The target is ATP synthase subunit delta from Candidatus Atelocyanobacterium thalassa: MKGSLVNAEIAEPYAQAMMSIAESHKITRLVEQDCKTVLQILKDSSELRAFISSPVIKDEDKKSVLNKILGKNTHQYFRNFVMLLIEKRRIALLEATCQRYIDLARKLTNTVLAKVTVTTEISEEQRSAISDKIKGLTGAESVEMEIGKDPDLIGGFIIKIGSQVFDASLRGQLRRISVSLSGTL

The starting design is a 71-residue minibinder: MSSELKKKLIKKEVKKFKKKLKEEHKKYKKKVKEAKKAGASDEAFEKIKEEFDRDVNKLFKDFFDKLDEIQ

A model of the two together, with the target as the first chain:
């Protein structure tokens, strides 16, 4: 059994409680930004990830470092949440809880995450058209797009929403044509 | 079975937390409304907010303690 799966299950009630506080204080968006900031910092620093996960580092030292990293713009309730995770020796759940909170926030706003792969930078018109198409396909009220570039697509785009993939790339079309020609020979 | 019982207990604690949080917000709203009618100072409003924040933070800490007991 992988530890990340167990962490996701354990993180759920903490994320739900944080969401309840955020909703009741009308700070859901602010806490979402705090979560995204933490996730980005953890992605960028394997040293920080190792530091917070270490059982030999004192709680006071973890609190000091995380206070500094969170900075003055972090909402007090999110800061307190992080400090409570340290006090309860659950700081290893920080990443999983932040991710789960963001997922809950997307559900609350009926927002879908779409990972869009393109060959070149897309225009605002193209971005808007892709967003509208995704809304039509999913019924979502808004779309959050993570745009990546892959020159090997040759042209077009690939959209991934959860496990679903919509491949409208020229590379995908050429592959389908190649398979068809092989079958006739 | 013990895992399914833990999940039920945790779900119940989340529900309790949400209910208590709603009650704290009700208390806060009432205090603010009364202070407005009384023409209270900015310092009085700040004190009401600080007590509210303290109570919410304590509620959050109590929730963590409950989860520790279950898990």
């Amino acid at each position: 059994m992988k530890g990340s799966l167990v962490n996701a299950e354990i993180a759920e009630p903490y994320a739900q409680a944080m969401m309840s506080i955020a909703e009741s204080h009308k700070i859901t968006r602010l806490v979402e930004q705090d979560c995204k900031t933490v996730l980005q910092i953890l992605k960028d620093s394997s040293e920080l990830r190792a530091f917070i996960s270490s059982p030999v580092i004192k709680d006071e030292d973890k609190k000091s470092v995380l206070n500094k990293i969170l900075g003055k713009n972090t909402h007090q309730y999110f800061r307190n949440f992080v400090m409570l995770l340290i006090e309860k020796r659950r700081i290893a759940l920080l990443e999983a809880t932040c991710q789960r909170y963001i997922d809950l926030a997307r559900k609350l706003t009926n927002t879908v995450l779409a990972k869009v792969t393109v060959t070149t930078e897309i225009s605002e018109e193209q971005r808007s058209a892709i967003s509208d198409k995704i809304k039509g396909l999913t019924g979502a009220e808004s779309v959050e797009m993570e745009i990546g570039k892959d020159p090997d697509l040759i042209g077009g785009f690939i959209i991934k929403i959860g496990s679903q993939v919509f491949d409208a790339s020229l590379r995908g079309q050429l592959r389908r044509i190649s398979v068809s020609l092989s079958g006739t020979l | 079975m013990s895992s399914e019982l833990k999940k039920k207990l945790i779900k119940k604690e989340v529900k309790k937390f949400k209910k208590k949080l709603k009650e704290e917000h009700k208390k806060y709203k009432k205090k603010v409304k009364e202070a407005k009618k009384a023409g209270a100072s900015d310092e009085a409003f700040e004190k009401i907010k600080e007590e509210f924040d303290r109570d919410v933070n304590k509620l959050f800490k109590d929730f963590f303690d409950k989860l520790d007991e279950i898990q």

The site is mostly helical. Target residues P13, Y14, A17, M18, I21, F81, L84 and L85 form a largely hydrophobic surface, with S24, H25, Q76 and Y77 toward one end and charged E87, K88 and R90 toward the other. The binder lays two helices across it. Each round edits the template, meaning the best design so far. However plausible they seem, all structures and binding effects here are computed, not measured.

## Round 1

Problem: What follows from changing L to M at position 21, in the binder's first helix, and F to I at position 63, in its second?

Solution: The modelled interface deteriorates sharply, and the template stays. L21 rests against target S20, I21 and S24, whereas methionine keeps only I21. F63 covers target P13 and A17, whereas the smaller isoleucine just grazes A17. Lost packing is a likely cause, though neither edit can be singled out.

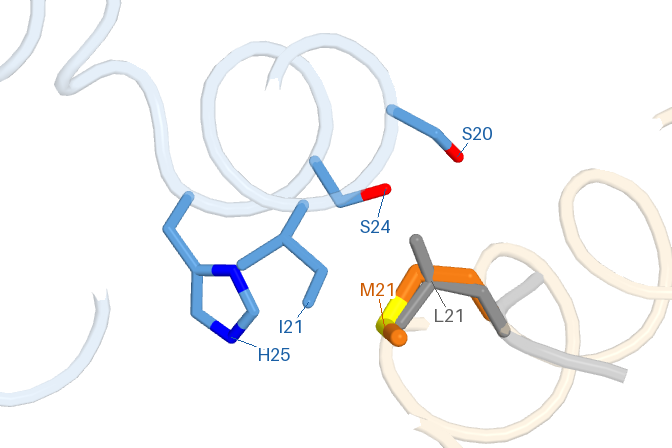
L to M at position 21, with the old side chain gray, the new one orange, and target S20, I21, S24 and H25 blue. Dashes in these pictures mark polar contacts in a single prediction; the discussion ignores those that don't recur across predictions.

## Round 2

Problem: How does the binder fare with K to R at position 61 and D to V at position 68, both in the second helix?

Solution: It outperforms the template in silico, and both edits carry forward. R61 retains the contact with target L84 and adds a salt bridge to E87, despite lying near the like charge of K88. Position 68 trades a salt bridge with target R90 for packing against K88. Binder Q71 also gains hydrogen bonds to target Y14 and the backbone of target I10. Either edit could be responsible.

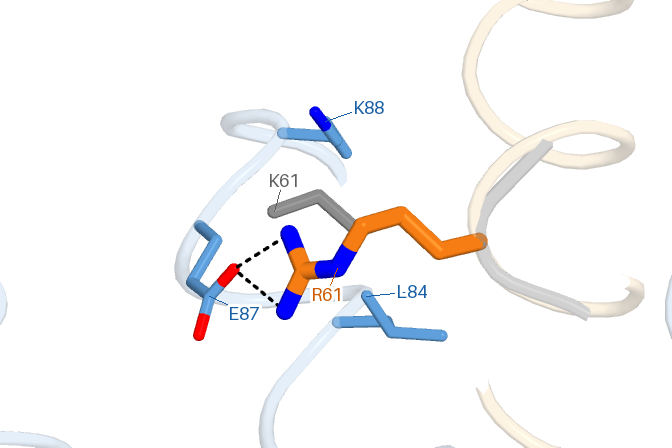
K to R at position 61, beside target L84, E87 and K88.

## Round 3

Problem: What happens with D to A at position 65, in the second helix, and Q to Y at position 71, the binder's last residue?

Solution: The pair is expected to reduce affinity and is dropped. Alanine cannot keep the salt bridge to target K88. Tyrosine leans on target I10 but loses glutamine's hydrogen bonds to that residue's backbone, Y14 and R90. Either polar loss may matter.

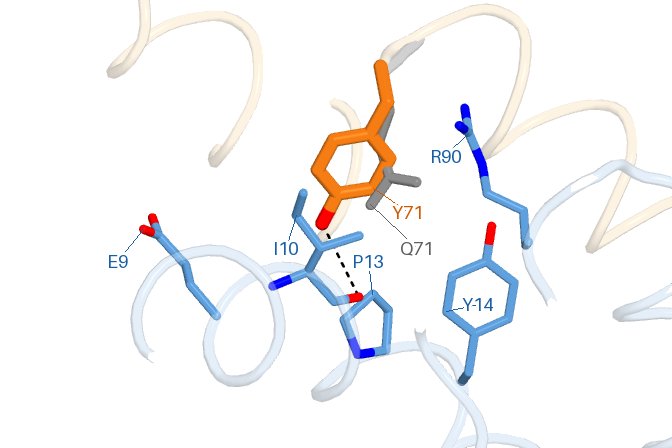
Q to Y at position 71, near target I10, Y14 and R90.

## Round 4

Problem: How does I to F at position 10, in the first helix, affect the design?

Solution: Predicted affinity is about the same, so the template keeps isoleucine. Both side chains sit against target P13, and the larger ring finds no additional partner.

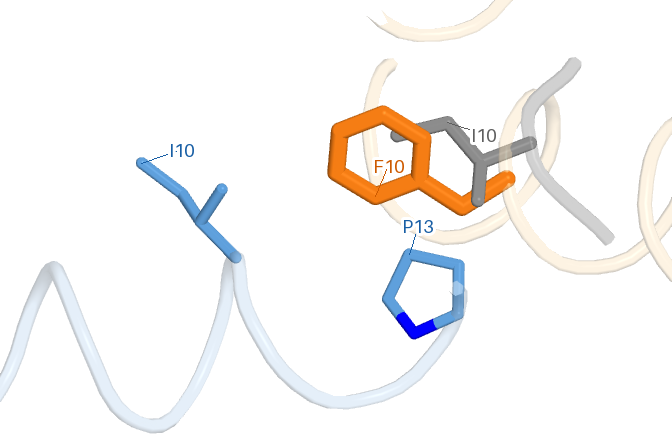
I to F at position 10, with target I10 and P13.

## Round 5

Problem: Near the binder's C terminus, what comes of L to Y at position 67 with Q to K at position 71?

Solution: This variant underperforms by a wide margin in silico and is discarded. Y67 preserves leucine's packing on target P13 and Y14 and adds a hydrogen bond to the backbone of target I10. K71 loses glutamine's hydrogen bonds and only brushes target R90, another positive residue. That loss, or tyrosine's bulk, may outweigh the added contact.

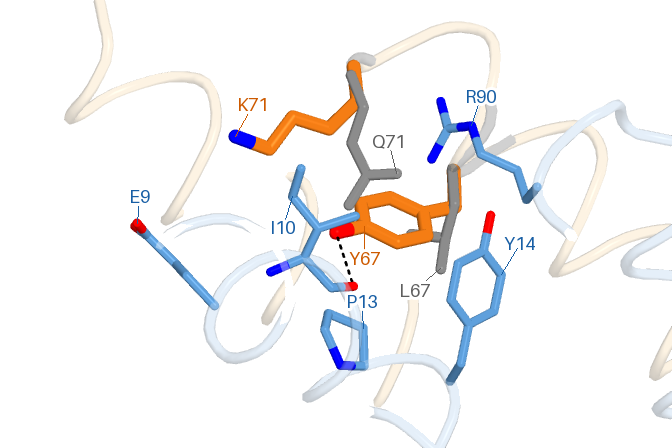
L to Y at position 67 and Q to K at position 71, facing target I10, P13, Y14 and R90.

## Round 6

Problem: What if Q to K at position 71 instead accompanies F to L at position 64, in the second helix?

Solution: The modelled interface deteriorates, and neither edit is kept. F64 spans target Y14, F81, L84, L85 and K88, while leucine misses F81 and L85. Lysine again forfeits the terminal hydrogen bonds, so thinner hydrophobic packing is only one possible cause.

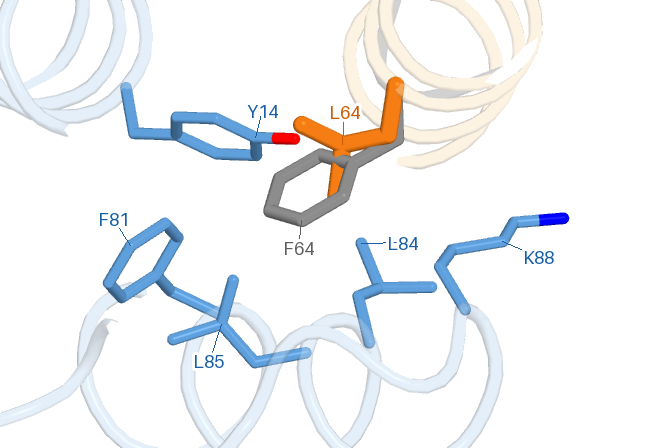
F to L at position 64, among target Y14, F81, L84, L85 and K88.

## Round 7

Problem: What is the effect of L to G at position 21, in the first helix?

Solution: The edit is expected to enhance affinity and joins the template. Leucine touches target S20 and I21, while glycine hardly reaches I21. Elsewhere, binder H25 shifts its hydrogen bond to the backbone of target S24, and binder D53 and N57 gain packing on target Y77 and N80, respectively. Glycine usually destabilizes helices, and its own contacts do not explain the gain. Perhaps removing bulk lets the helices settle differently.

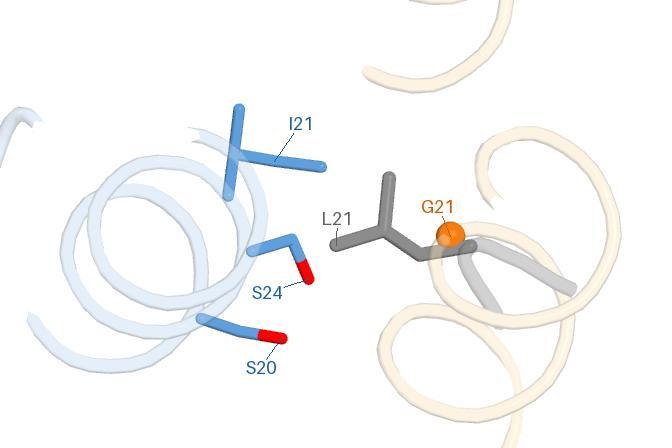
L to G at position 21, opposite target S20, I21 and S24.

## Round 8

Problem: How does G to A at position 21 compare?

Solution: The two perform about equally in silico, and glycine stays. The added methyl group only skims target S20, I21 and S24, suggesting that either small residue fits here.

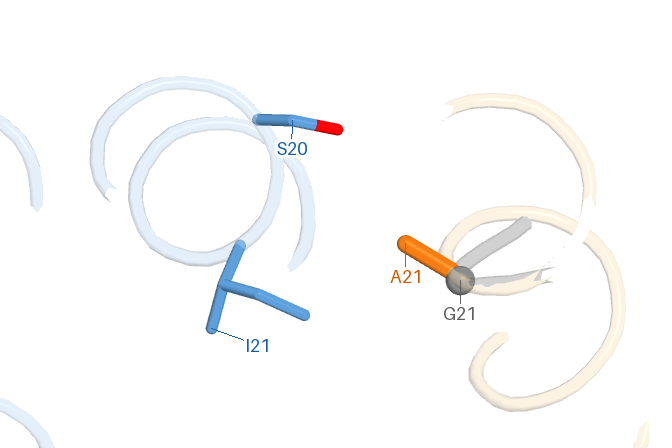
G to A at position 21, opposite target S20 and I21.

## Round 9

Problem: What does L to F at position 67 do, late in the second helix?

Solution: The design underperforms in silico, so leucine remains. Both residues contact target P13 and Y14, and binder F63 even gains contact with Y14. The contacts leave the decline unexplained, although a rigid ring may fit less comfortably, consistent with the tyrosine in round 5.

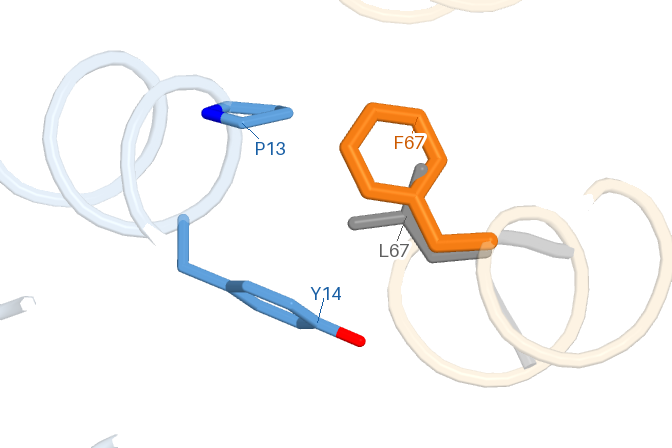
L to F at position 67, against target P13 and Y14.

## Round 10

Problem: What results from the neighboring edits F to L at position 64 and D to E at position 65?

Solution: Together they are expected to reduce affinity, and the template stands. Glutamate preserves the salt bridge to target K88 and adds packing there, while leucine again loses target F81. This recurring loss casts suspicion on leucine, though it is not tested alone.

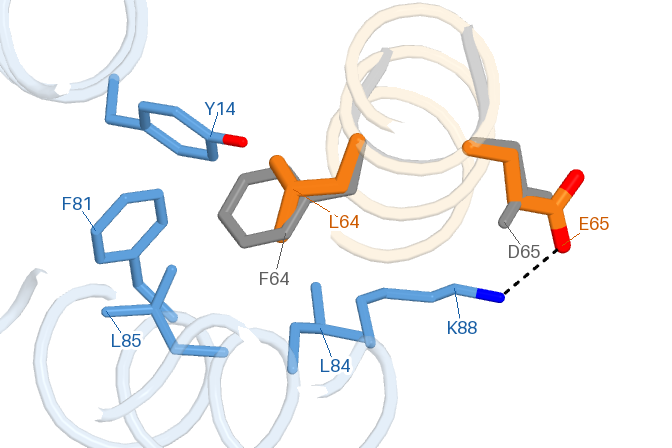
F to L at position 64 and D to E at position 65, with target Y14, F81, L84, L85 and K88.

## Round 11

Problem: How does the design respond to H to Y at position 25, in the first helix, and F to N at position 52, in the second?

Solution: The modelled interface improves, making this the new template. Binder Y25 gives up histidine's hydrogen bond to the target S24 backbone but lies against both target S24 and H25. N52 exchanges phenylalanine's contact with target H25 for a hydrogen bond to target Y77. The edits may be complementary, one taking over aromatic packing as the other supplies a polar partner.

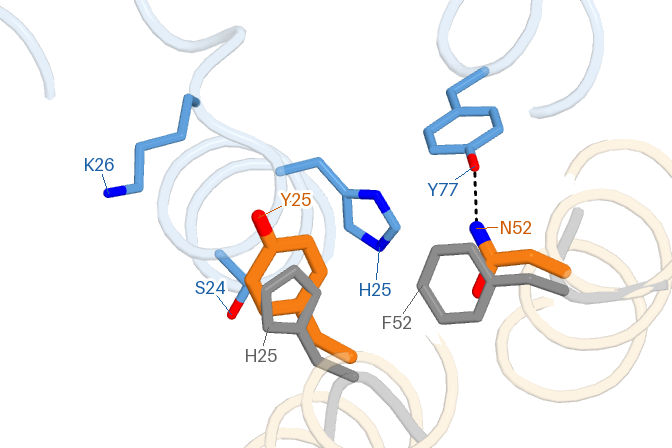
H to Y at position 25 and F to N at position 52, around target S24, H25, K26 and Y77.

## Round 12

Problem: What follows from E to Q at position 24, in the first helix?

Solution: Expected affinity hardly moves, and glutamate is retained. Its hydrogen bond to target H25 disappears and glutamine finds no lasting partner, so that bond appears to contribute little.

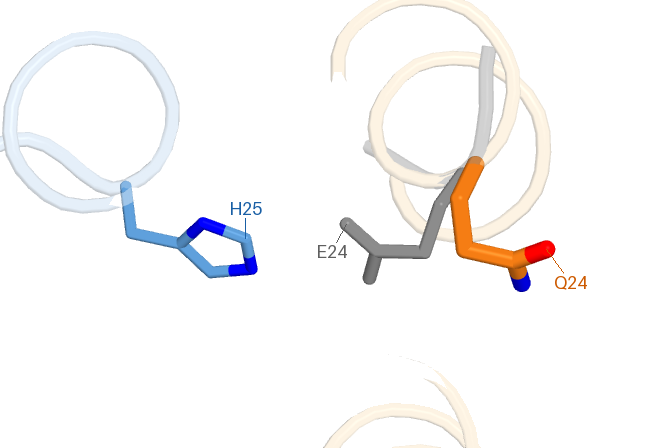
E to Q at position 24, near target H25.

## Round 13

Problem: How does F to M at position 60, in the second helix, fare?

Solution: It roughly matches the template in silico and is not adopted. Methionine keeps target A17 and F81, loses M18 and I21, and picks up L84. Binder K18 and D53 gain hydrogen bonds to target Q16 and Q76, respectively. These gains may offset the loss of the ring.

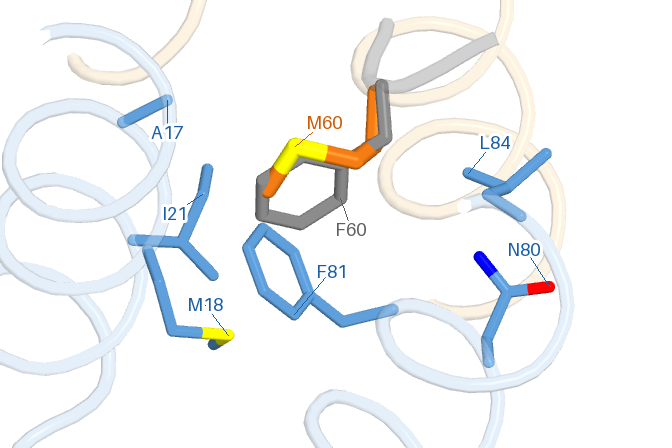
F to M at position 60, among target A17, M18, I21, F81 and L84.

## Round 14

Problem: What happens with F to M at position 64 and V to A at position 68, a helical turn apart?

Solution: The modelled interface holds about level, leaving the template unchanged. Methionine reaches the same target residues as phenylalanine, including F81, which leucine misses. Its longer, flexible chain may be the reason. Alanine loses most of the contact that valine now makes with target R90.

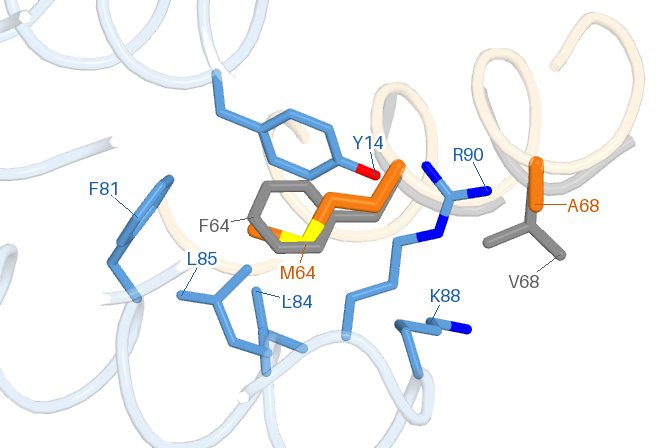
F to M at position 64 and V to A at position 68, beside target Y14, F81, L85, K88 and R90.

## Round 15

Problem: In the second helix, what is the effect of D to R at position 53 with R to Q at position 61?

Solution: Little change in affinity is predicted, and neither edit carries forward. R53 lies against target Q76 and Y77 but lacks aspartate's hydrogen bond to Y77. Q61 still touches target L84, shedding both the E87 salt bridge and the like-charge approach to K88. Those electrostatic changes may cancel.

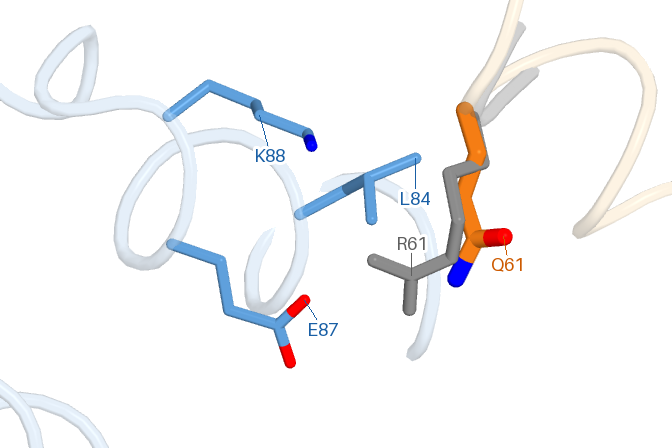
R to Q at position 61, with target L84, E87 and K88.

## Round 16

Problem: What about N to L at position 57 and R to K at position 61, on the same helix?

Solution: The result is a near tie in silico, so the template stays. Leucine loses asparagine's hydrogen bond to target N80 but packs against N80 and L84. Lysine keeps target L84 without bridging to E87. Added hydrophobic contact may compensate for the polar losses.

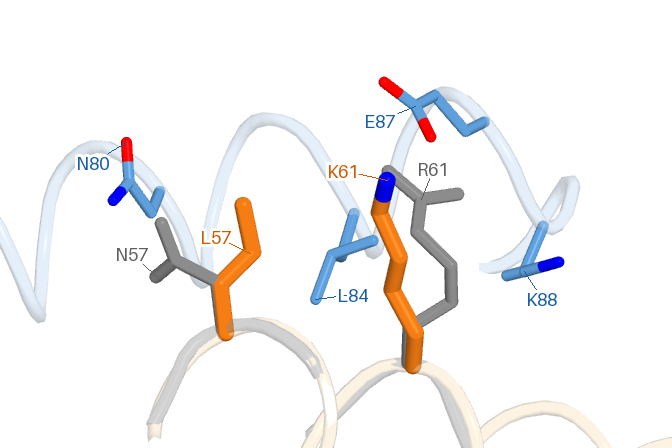
N to L at position 57 and R to K at position 61, along target N80, L84, E87 and K88.

## Round 17

Problem: What comes of V to A at position 56 and D to I at position 65, both in the second helix?

Solution: The modelled interface deteriorates, and the edits are set aside. Alanine still touches target Y77, while isoleucine replaces the salt bridge to target K88 with packing alone. Binder F17 loses contact with target I21, and binder N52 its hydrogen bond to target Y77. New contacts with target Q76 apparently do not make up the difference.

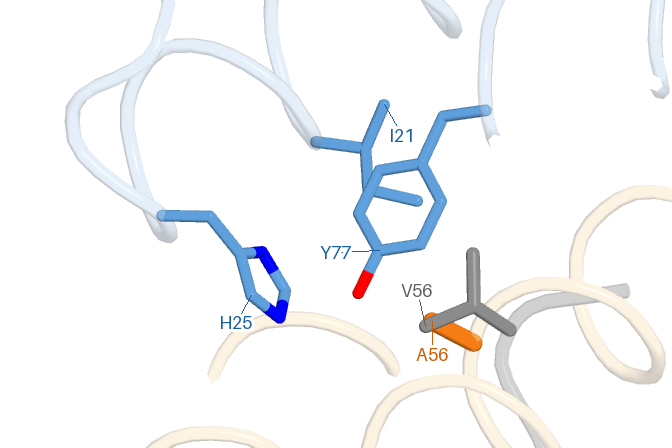
V to A at position 56, near target I21, H25 and Y77.

## What the target favors

The best design comes from round 11: MSSELKKKLIKKEVKKFKKKGKEEYKKYKKKVKEAKKAGASDEAFEKIKEENDRDVNKLFRDFFDKLVEIQ

It far outperforms the starting design in silico, and its interface is predicted with confidence. It carries L to G at position 21, H to Y at position 25, F to N at position 52, K to R at position 61 and D to V at position 68.

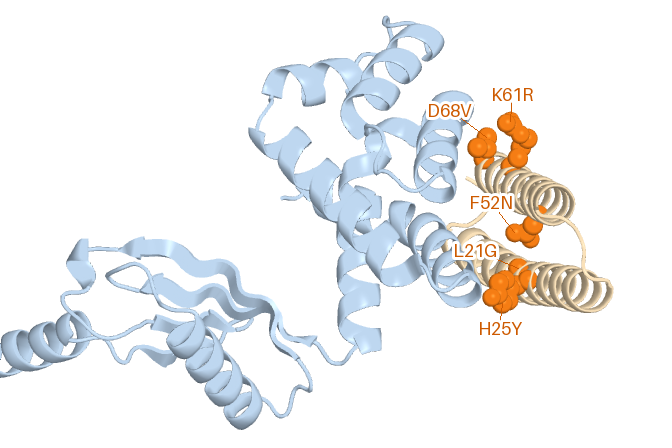
The final complex, with the target pale blue, the binder pale orange, and side chains that differ from the start as orange spheres.

The predictions favor a hydrophobic center in which binder F17, F60, F63, F64 and L67 cover the target surface from P13 and I21 across to F81 and L85. Position 64 seems to need enough reach to meet target F81, as phenylalanine and methionine have, and position 60 accepts either of them. Position 67 favors leucine over an aromatic ring, and position 21 glycine or alanine over leucine.

Around that center, the models favor binder Y25 with N52, facing target H25 and Y77, and binder R61 with V68, although the salt bridge to target E87 appears dispensable. They also favor keeping D65 opposite target K88 and Q71 hydrogen-bonded to target Y14 and R90. Binder positions 10, 24, 53 and 57 tolerate the alternatives tried.

For predicted affinity, avoid bulk at position 21 and rings at position 67. More tentatively, since the evidence comes only from paired edits, avoid isoleucine at position 63, leucine at position 64, and replacing D65 or Q71.